Scientist: The target is a ferredoxin from Rubinisphaera, possibly just one domain of it: MNRYTRLIAASQHCAITCEGSLLHAVSLGDAETTRRLRECVDVCLLCSKALARQSPFSLEIGCMCARVCDWCAERCALFSNSHLHVCTSACRDCVREWQELANSREEITL

The starting binder is a nanobody, numbered sequentially along its chain: QVQLQESGGGLVQPGGSLRLSCAASGTTFSYFLNGWYRQAPGKERELVASILSPRIIKYAESVEGRFTISRDNVKNTLYLQMNSLKPEDTAMYYCRDIVSRSWGQGTQVTVSS

Predicted starting complex, target first:
Amino acid sequence: MNRYTRLIAASQHCAITCEGSLLHAVSLGDAETTRRLRECVDVCLLCSKALARQSPFSLEIGCMCARVCDWCAERCALFSNSHLHVCTSACRDCVREWQELANSREEITL
Amino acid sequence: QVQLQESGGGLVQPGGSLRLSCAASGTTFSYFLNGWYRQAPGKERELVASILSPRIIKYAESVEGRFTISRDNVKNTLYLQMNSLKPEDTAMYYCRDIVSRSWGQGTQVTVSS
């Protein structure tokens, strides 16, 4: 799977898992986790759409997406809830894909 | 296109310190300074340090514990604090903007007695 396809898949998976975790965050009564999940869903959906369109803003949106995913994972990882662990893993996978792109010494292509 | 300007290089003795800076300007309104690379003569350009956020940082093994990358988002400036410099750190140092896919022109760091 090429980097373009992996980035789309990671952002889509992250968006879906964060969306699925929203009710769990509400049930835990943790407003900050709910807030971070909501932000992560929105930016990950935007990122996947931008990548699919080959938007000239895909790299900027992707860098923001990686930062939001890390920020969301930081909070979700504090809980032992299995649903929050799934979204934590998905967020960290998204960060890893963007970090690998950023660390490449070759020309960046999507 | 964005223009990247590295500064802060020079000649230092082993054990010395330098602080590199990278500033971005140009016709693009969007850029993201993400990392420092270096290239010694006859060698390939290698990653020295990268930063996507204060929590998403990577260092090359050879510089970990000695170098610190940071970014000032207000000034849009990327920094590399280099401490305990060794002769093997001698190289041309480049910053990179991941959004524009641009490299800077480089700043020379020479560590010798």

Where does it sit?

Colleague: Mainly on a helical surface, where the target offers hydrophobic Cys63 and Trp98, charged Glu60, Arg67, Asp70 and Glu74, and a stretch from Ala102 into the tail. All three CDRs and part of the framework make contact. The complexes are modeled, so every structure and outcome here is a prediction rather than a measurement.

Scientist: What does Ser30His + Leu52Ser + Ile98Trp do?

Colleague: It is predicted to weaken binding, and its pose is uncertain. Ser30 in CDR1 has no steady contact, but Leu52 in CDR2 rests on the target's Trp98, Gln99 and Ala102, and Ile98 in CDR3 on its Cys63, Ala102 and Ile108. Shrinking one hydrophobic side chain while enlarging the other may spoil the fit.

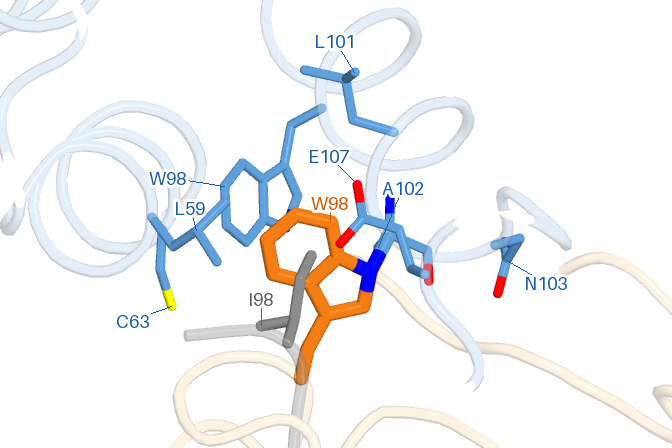
Binder Ile98Trp near target Cys63, Trp98 and Ala102, with the old side chain gray, the new one orange and target residues blue. Throughout, dashed lines are the polar contacts of just the one model drawn; a bond that most other predictions lack is treated as absent in the text.

Scientist: And Tyr31Trp alone?

Colleague: The predicted effect is negative, with no reliable pose. This CDR1 tyrosine has no steady partner, so the contacts don't explain it.

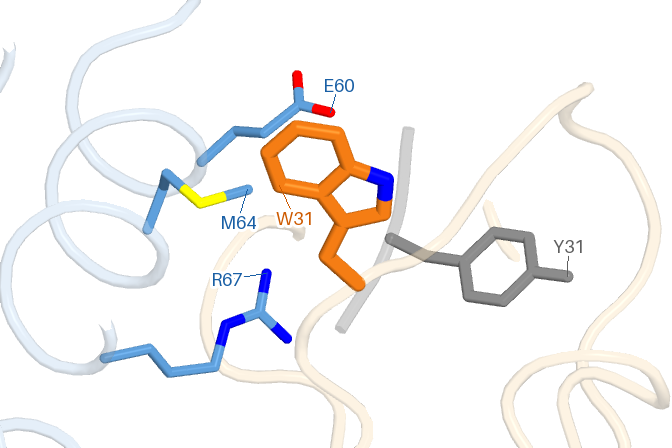
Tyr31Trp, laid onto the baseline pose, near target Glu60, Met64 and Arg67.

Scientist: How about Asn34Arg + Ser53Leu + Arg101Ile?

Colleague: A predicted loss, and the model cannot place the mutant confidently. In the baseline, Asn34 in CDR1 hydrogen-bonds to the target's Ala102 backbone, and Ser53 in CDR2 touches its Arg67. Arg101 in CDR3 lies against target Leu59 and Ile108, bonding to the latter's backbone. Any of these could be disturbed.

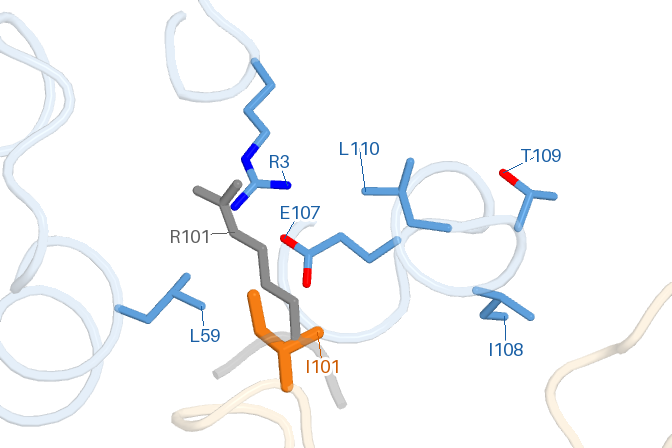
Arg101Ile near target Leu59, Ile108 and Leu110.

Scientist: What about Phe32Leu + Ser100Glu?

Colleague: The pair is predicted to be deleterious, leaving the pose unclear. Phe32 in CDR1 covers the target's Cys63, which a smaller leucine might do less well in this arrangement. Ser100 in CDR3 has no steady contact.

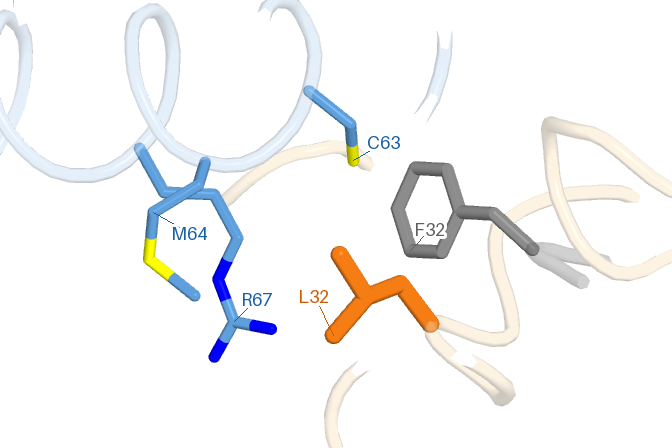
Phe32Leu near target Cys63, Met64 and Arg67.

Scientist: Asn34Leu + Leu52Trp?

Colleague: That mutant is less likely to bind, by the model, and has no dependable pose. Leucine cannot make Asn34's side-chain hydrogen bond, and tryptophan may be too bulky for Leu52's place beside the target's Trp98.

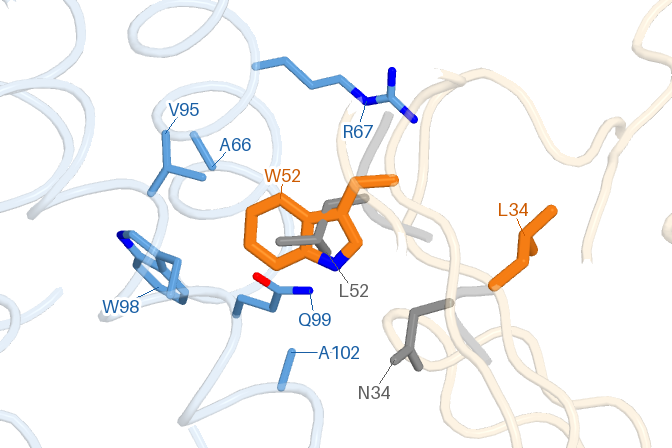
Leu52Trp and Asn34Leu near target Trp98, Gln99 and Ala102.

Scientist: How does Tyr31Glu + Arg55Ser + Val99Tyr fare?

Colleague: It is predicted to weaken binding, with an unsettled pose. Arg55 in CDR2 forms salt bridges with the target's Asp70 and Glu74, which serine cannot keep. That is a plausible cause, but the mutant also adds charge at Tyr31 and enlarges CDR3's Val99, which touches target Glu60.

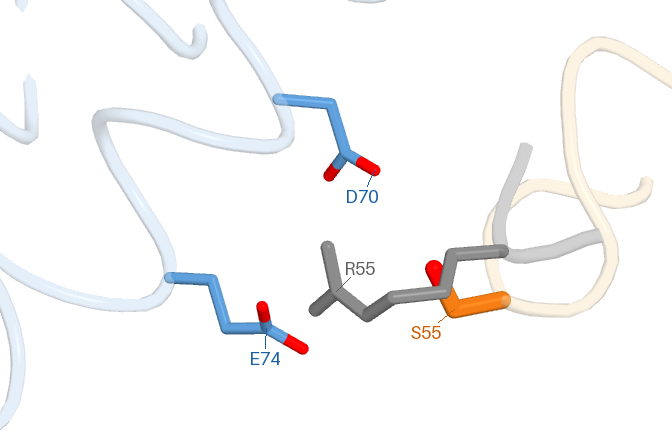
Arg55Ser near target Asp70 and Glu74.

Scientist: And Ile98Leu + Arg101Lys?

Colleague: The predicted effect is negative, and the placement is doubtful. Both mutations are conservative, yet both residues lean on the target's Ile108, so side-chain shape may matter here.

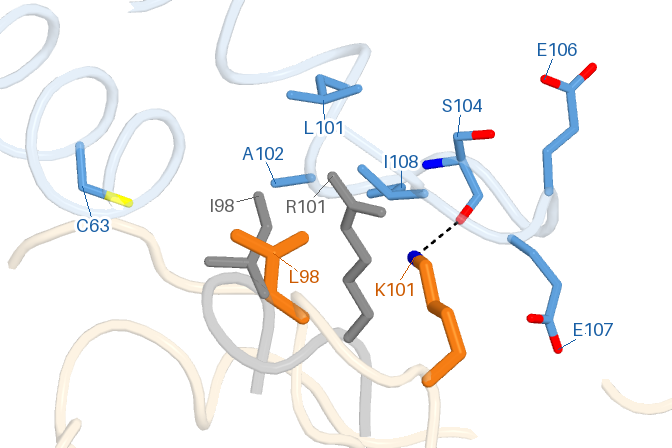
Arg101Lys and Ile98Leu near target Cys63, Ala102 and Ile108.

Scientist: What about Arg101Asp alone?

Colleague: It is predicted to be deleterious, without a trustworthy pose. Short, acidic aspartate probably cannot replace arginine's packing and hydrogen bond at the target's Ile108.

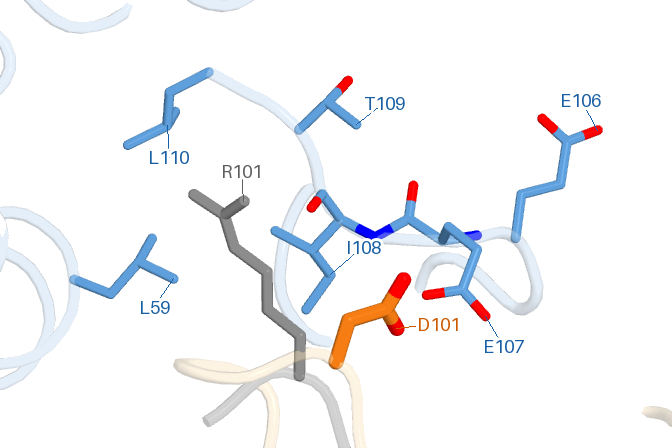
Arg101Asp, laid onto the baseline pose, near target Leu59, Glu107 and Ile108.

Scientist: What does Phe32Leu + Asn34Met + Ser100Glu do?

Colleague: It is predicted to strengthen binding and becomes the baseline. The pose shifts. Leu32 now touches the target's Glu60, Leu52 reaches its Cys63 and Arg67, and Tyr31's backbone bonds to that arginine. The framework gives up contacts: Tyr37 with target Ala102, Glu44 with Arg105, and Leu47 with Asn103.

The other two mutations lose without Asn34Met, so it makes the difference in this combination. Neither Met34 nor Glu100 has a steady contact, so perhaps releasing the bond to the target's Ala102 lets the binder resettle.

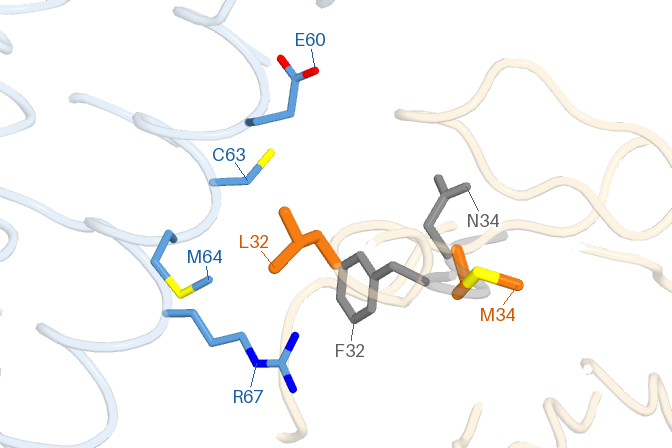
Phe32Leu and Asn34Met, with the old binder laid onto the new pose, near target Glu60, Cys63, Met64 and Arg67.

Scientist: And Ser30Gly + Tyr31Trp on that baseline?

Colleague: A predicted gain, and both mutations carry forward. Trp31 keeps the backbone hydrogen bond to the target's Arg67, and Leu32's backbone gains one too. Gly30 has no steady contact but may let the loop adjust. Since Tyr31Trp loses on the starting design, either the glycine or the new background could account for the difference.

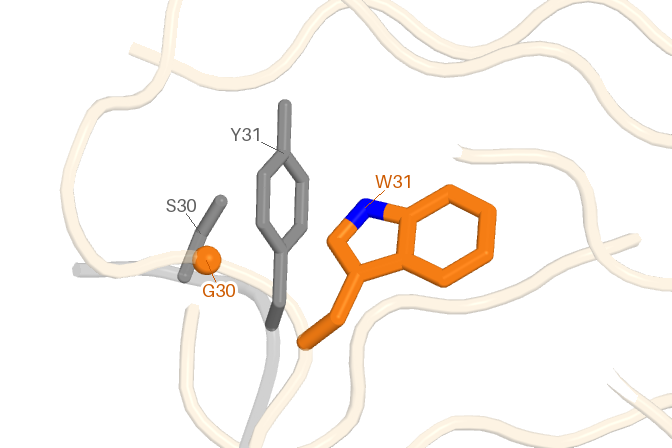
Tyr31Trp and Ser30Gly, with no target residue close enough to be drawn.

Scientist: How about Leu33Ser + Leu52Gly + Ile56Met?

Colleague: A large predicted loss, with no convincing pose. Leu33 in CDR1, and Leu52 and Ile56 in CDR2, all press on the target's Trp98, and both leucines also cover its Cys63. Serine and glycine would probably hollow out this hydrophobic cluster.

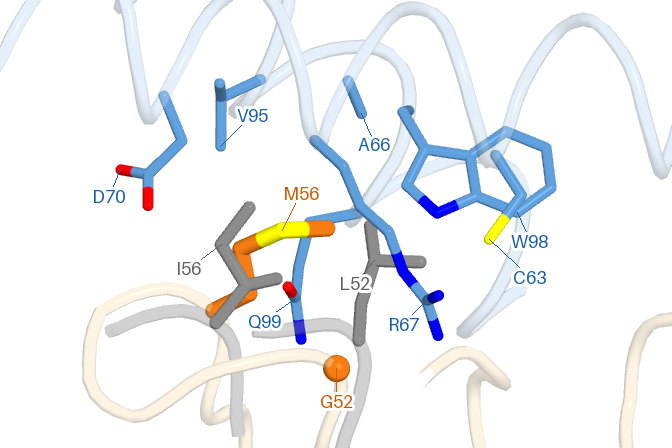
Ile56Met and Leu52Gly near target Cys63, Arg67, Val95 and Trp98.

Scientist: Trp31Leu + Leu52Ile + Arg55Lys?

Colleague: That mutant is far less likely to bind, by the model, and its pose is uncertain. The backbones of Trp31 and Leu52 both bond to the target's Arg67, and new side chains could displace them. Lysine keeps Arg55's charge but may span target Asp70 and Glu74 less well.

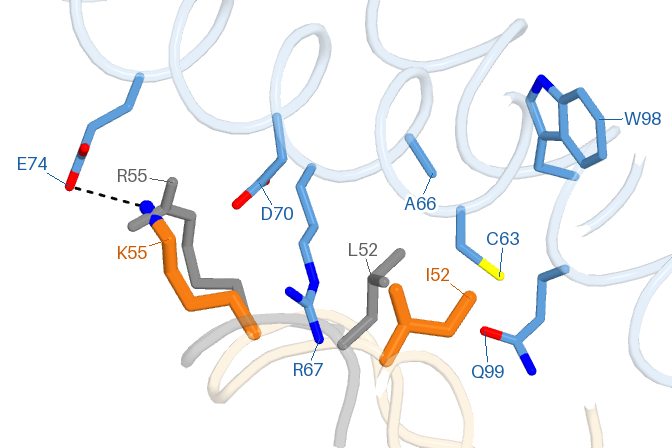
Leu52Ile and Arg55Lys near target Arg67, Asp70, Glu74 and Trp98.

Scientist: What about Trp31Leu + Leu32Pro + Leu33Tyr?

Colleague: It is predicted to weaken binding sharply, and no clear pose emerges. Proline may distort the backbone that holds the target's Arg67, while tyrosine may crowd its Cys63 and Trp98. The effects cannot be separated.

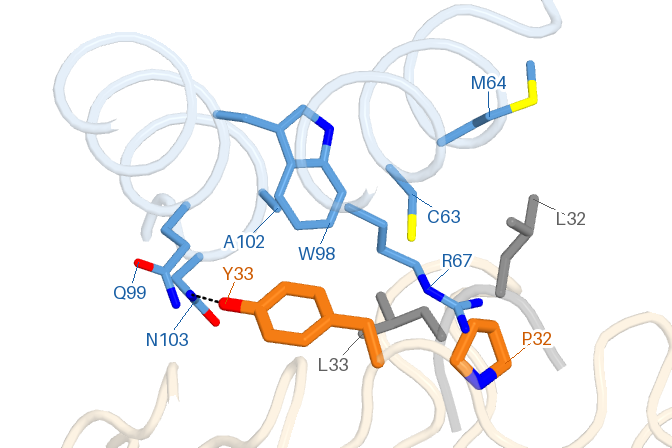
Leu33Tyr and Leu32Pro near target Cys63, Met64, Arg67 and Trp98.

Scientist: And Leu33Arg alone?

Colleague: The predicted effect is strongly negative, again without a reliable pose. A long, charged side chain probably suits the hydrophobic patch at the target's Cys63 and Trp98 much less well than leucine.

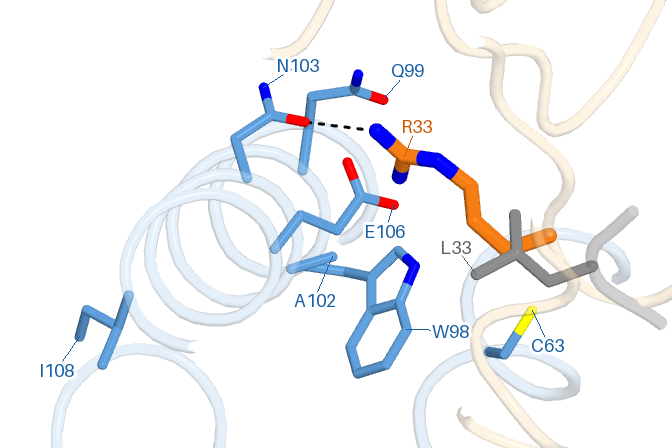
Leu33Arg near target Cys63, Trp98 and Ala102.

Scientist: How does Phe29Asn fare?

Colleague: It is predicted to be deleterious. Neither residue contacts the target steadily, so the interface offers no explanation. Phenylalanine may support CDR1's shape.

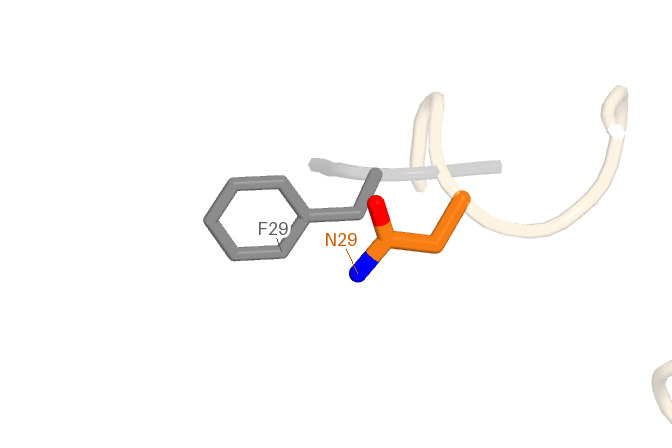
Phe29Asn, with no target residue close enough to be drawn.

Scientist: What does Leu32Ile do?

Colleague: It brings a large predicted loss. Isoleucine still touches the target's Cys63 and Met64, but loses the packing against Glu60 and the backbone bond to Arg67. Branching closer to the backbone may misalign the loop.

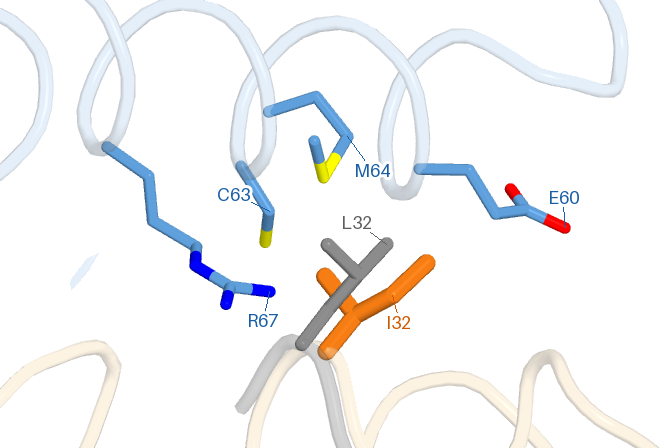
Leu32Ile near target Glu60, Cys63, Met64 and Arg67.

Scientist: And Arg101Asn?

Colleague: It is predicted to be beneficial and becomes the baseline. Since the pose shift, Arg101 sits near the target's Arg105, a like charge. Neutral asparagine probably relieves that repulsion, and it hydrogen-bonds to the target's Leu110 backbone. The earlier losses at this position belong to the starting pose, where arginine has useful contacts.

Elsewhere, framework Trp103 gains packing on target Thr109. In exchange, binder Arg96 nears target Arg105, and Arg55 and Ile56 lose packing on target Asp70 and Val95, respectively.

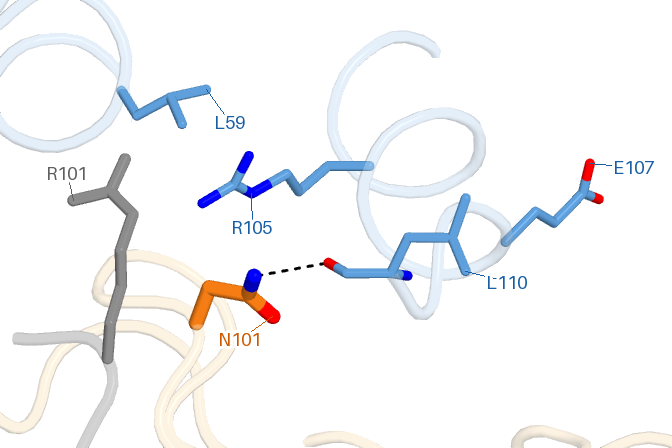
Arg101Asn near target Arg105, Glu107 and Leu110.

Scientist: What about Leu33Val + Arg55Lys + Arg96Thr?

Colleague: It is predicted to weaken binding greatly, with the pose in doubt. Valine may fall short of the target's Trp98, and lysine may loosen the salt bridges. Threonine removes a like charge near target Arg105 but probably sacrifices CDR3 Arg96's bond to the target's Ile108 backbone.

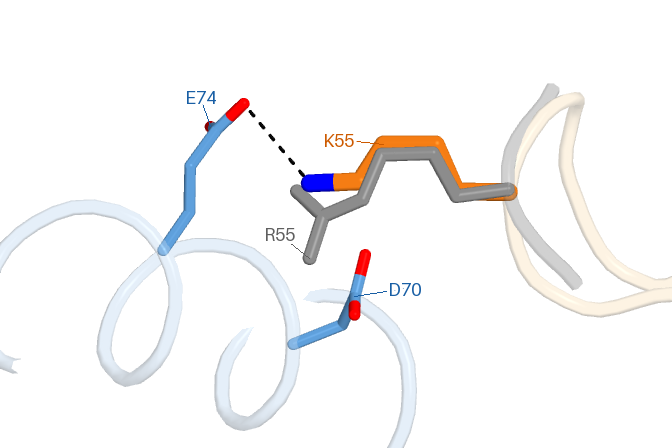
Arg55Lys near target Asp70 and Glu74.

Scientist: Which design comes out best overall?

Colleague: The one carrying Ser30Gly + Tyr31Trp + Phe32Leu + Asn34Met + Ser100Glu + Arg101Asn. It has a confidently modeled interface and is predicted to bind far better than the start: QVQLQESGGGLVQPGGSLRLSCAASGTTFGWLLMGWYRQAPGKERELVASILSPRIIKYAESVEGRFTISRDNVKNTLYLQMNSLKPEDTAMYYCRDIVENSWGQGTQVTVSS

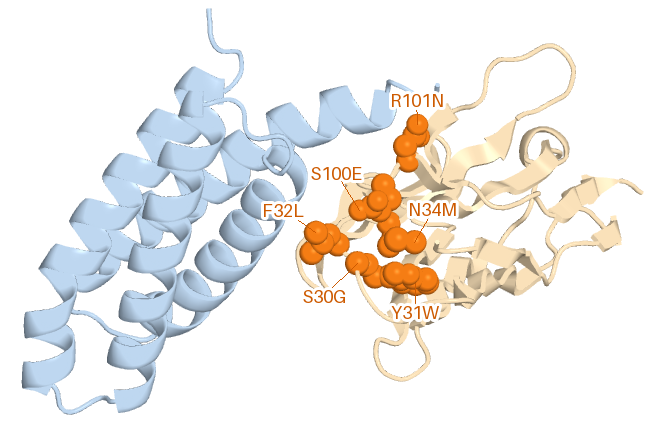
The final complex, with the target pale blue, the binder pale orange and side chains that differ from the start as orange spheres.

Scientist: So what does this target want from a binder?

Colleague: The predictions favor hydrophobic side chains over its Cys63, Met64 and Trp98, supplied by leucines at binder positions 32, 33 and 52 and by Ile56. The backbones at positions 31, 32 and 52 should be placed to hydrogen-bond with target Arg67. Acidic patches suit positive partners: binder Arg55 for Asp70 and Glu74, and binder Lys58 for Glu106. The binder's Met34 seems to allow this pose, in which a neutral, polar residue at 101 suits the tail.

They argue against charge at binder position 33, isoleucine at 32, asparagine at 29, and arginine at 101 beside target Arg105. Replacing Leu52 or Arg55 also looks risky, though that evidence comes only from combined mutations.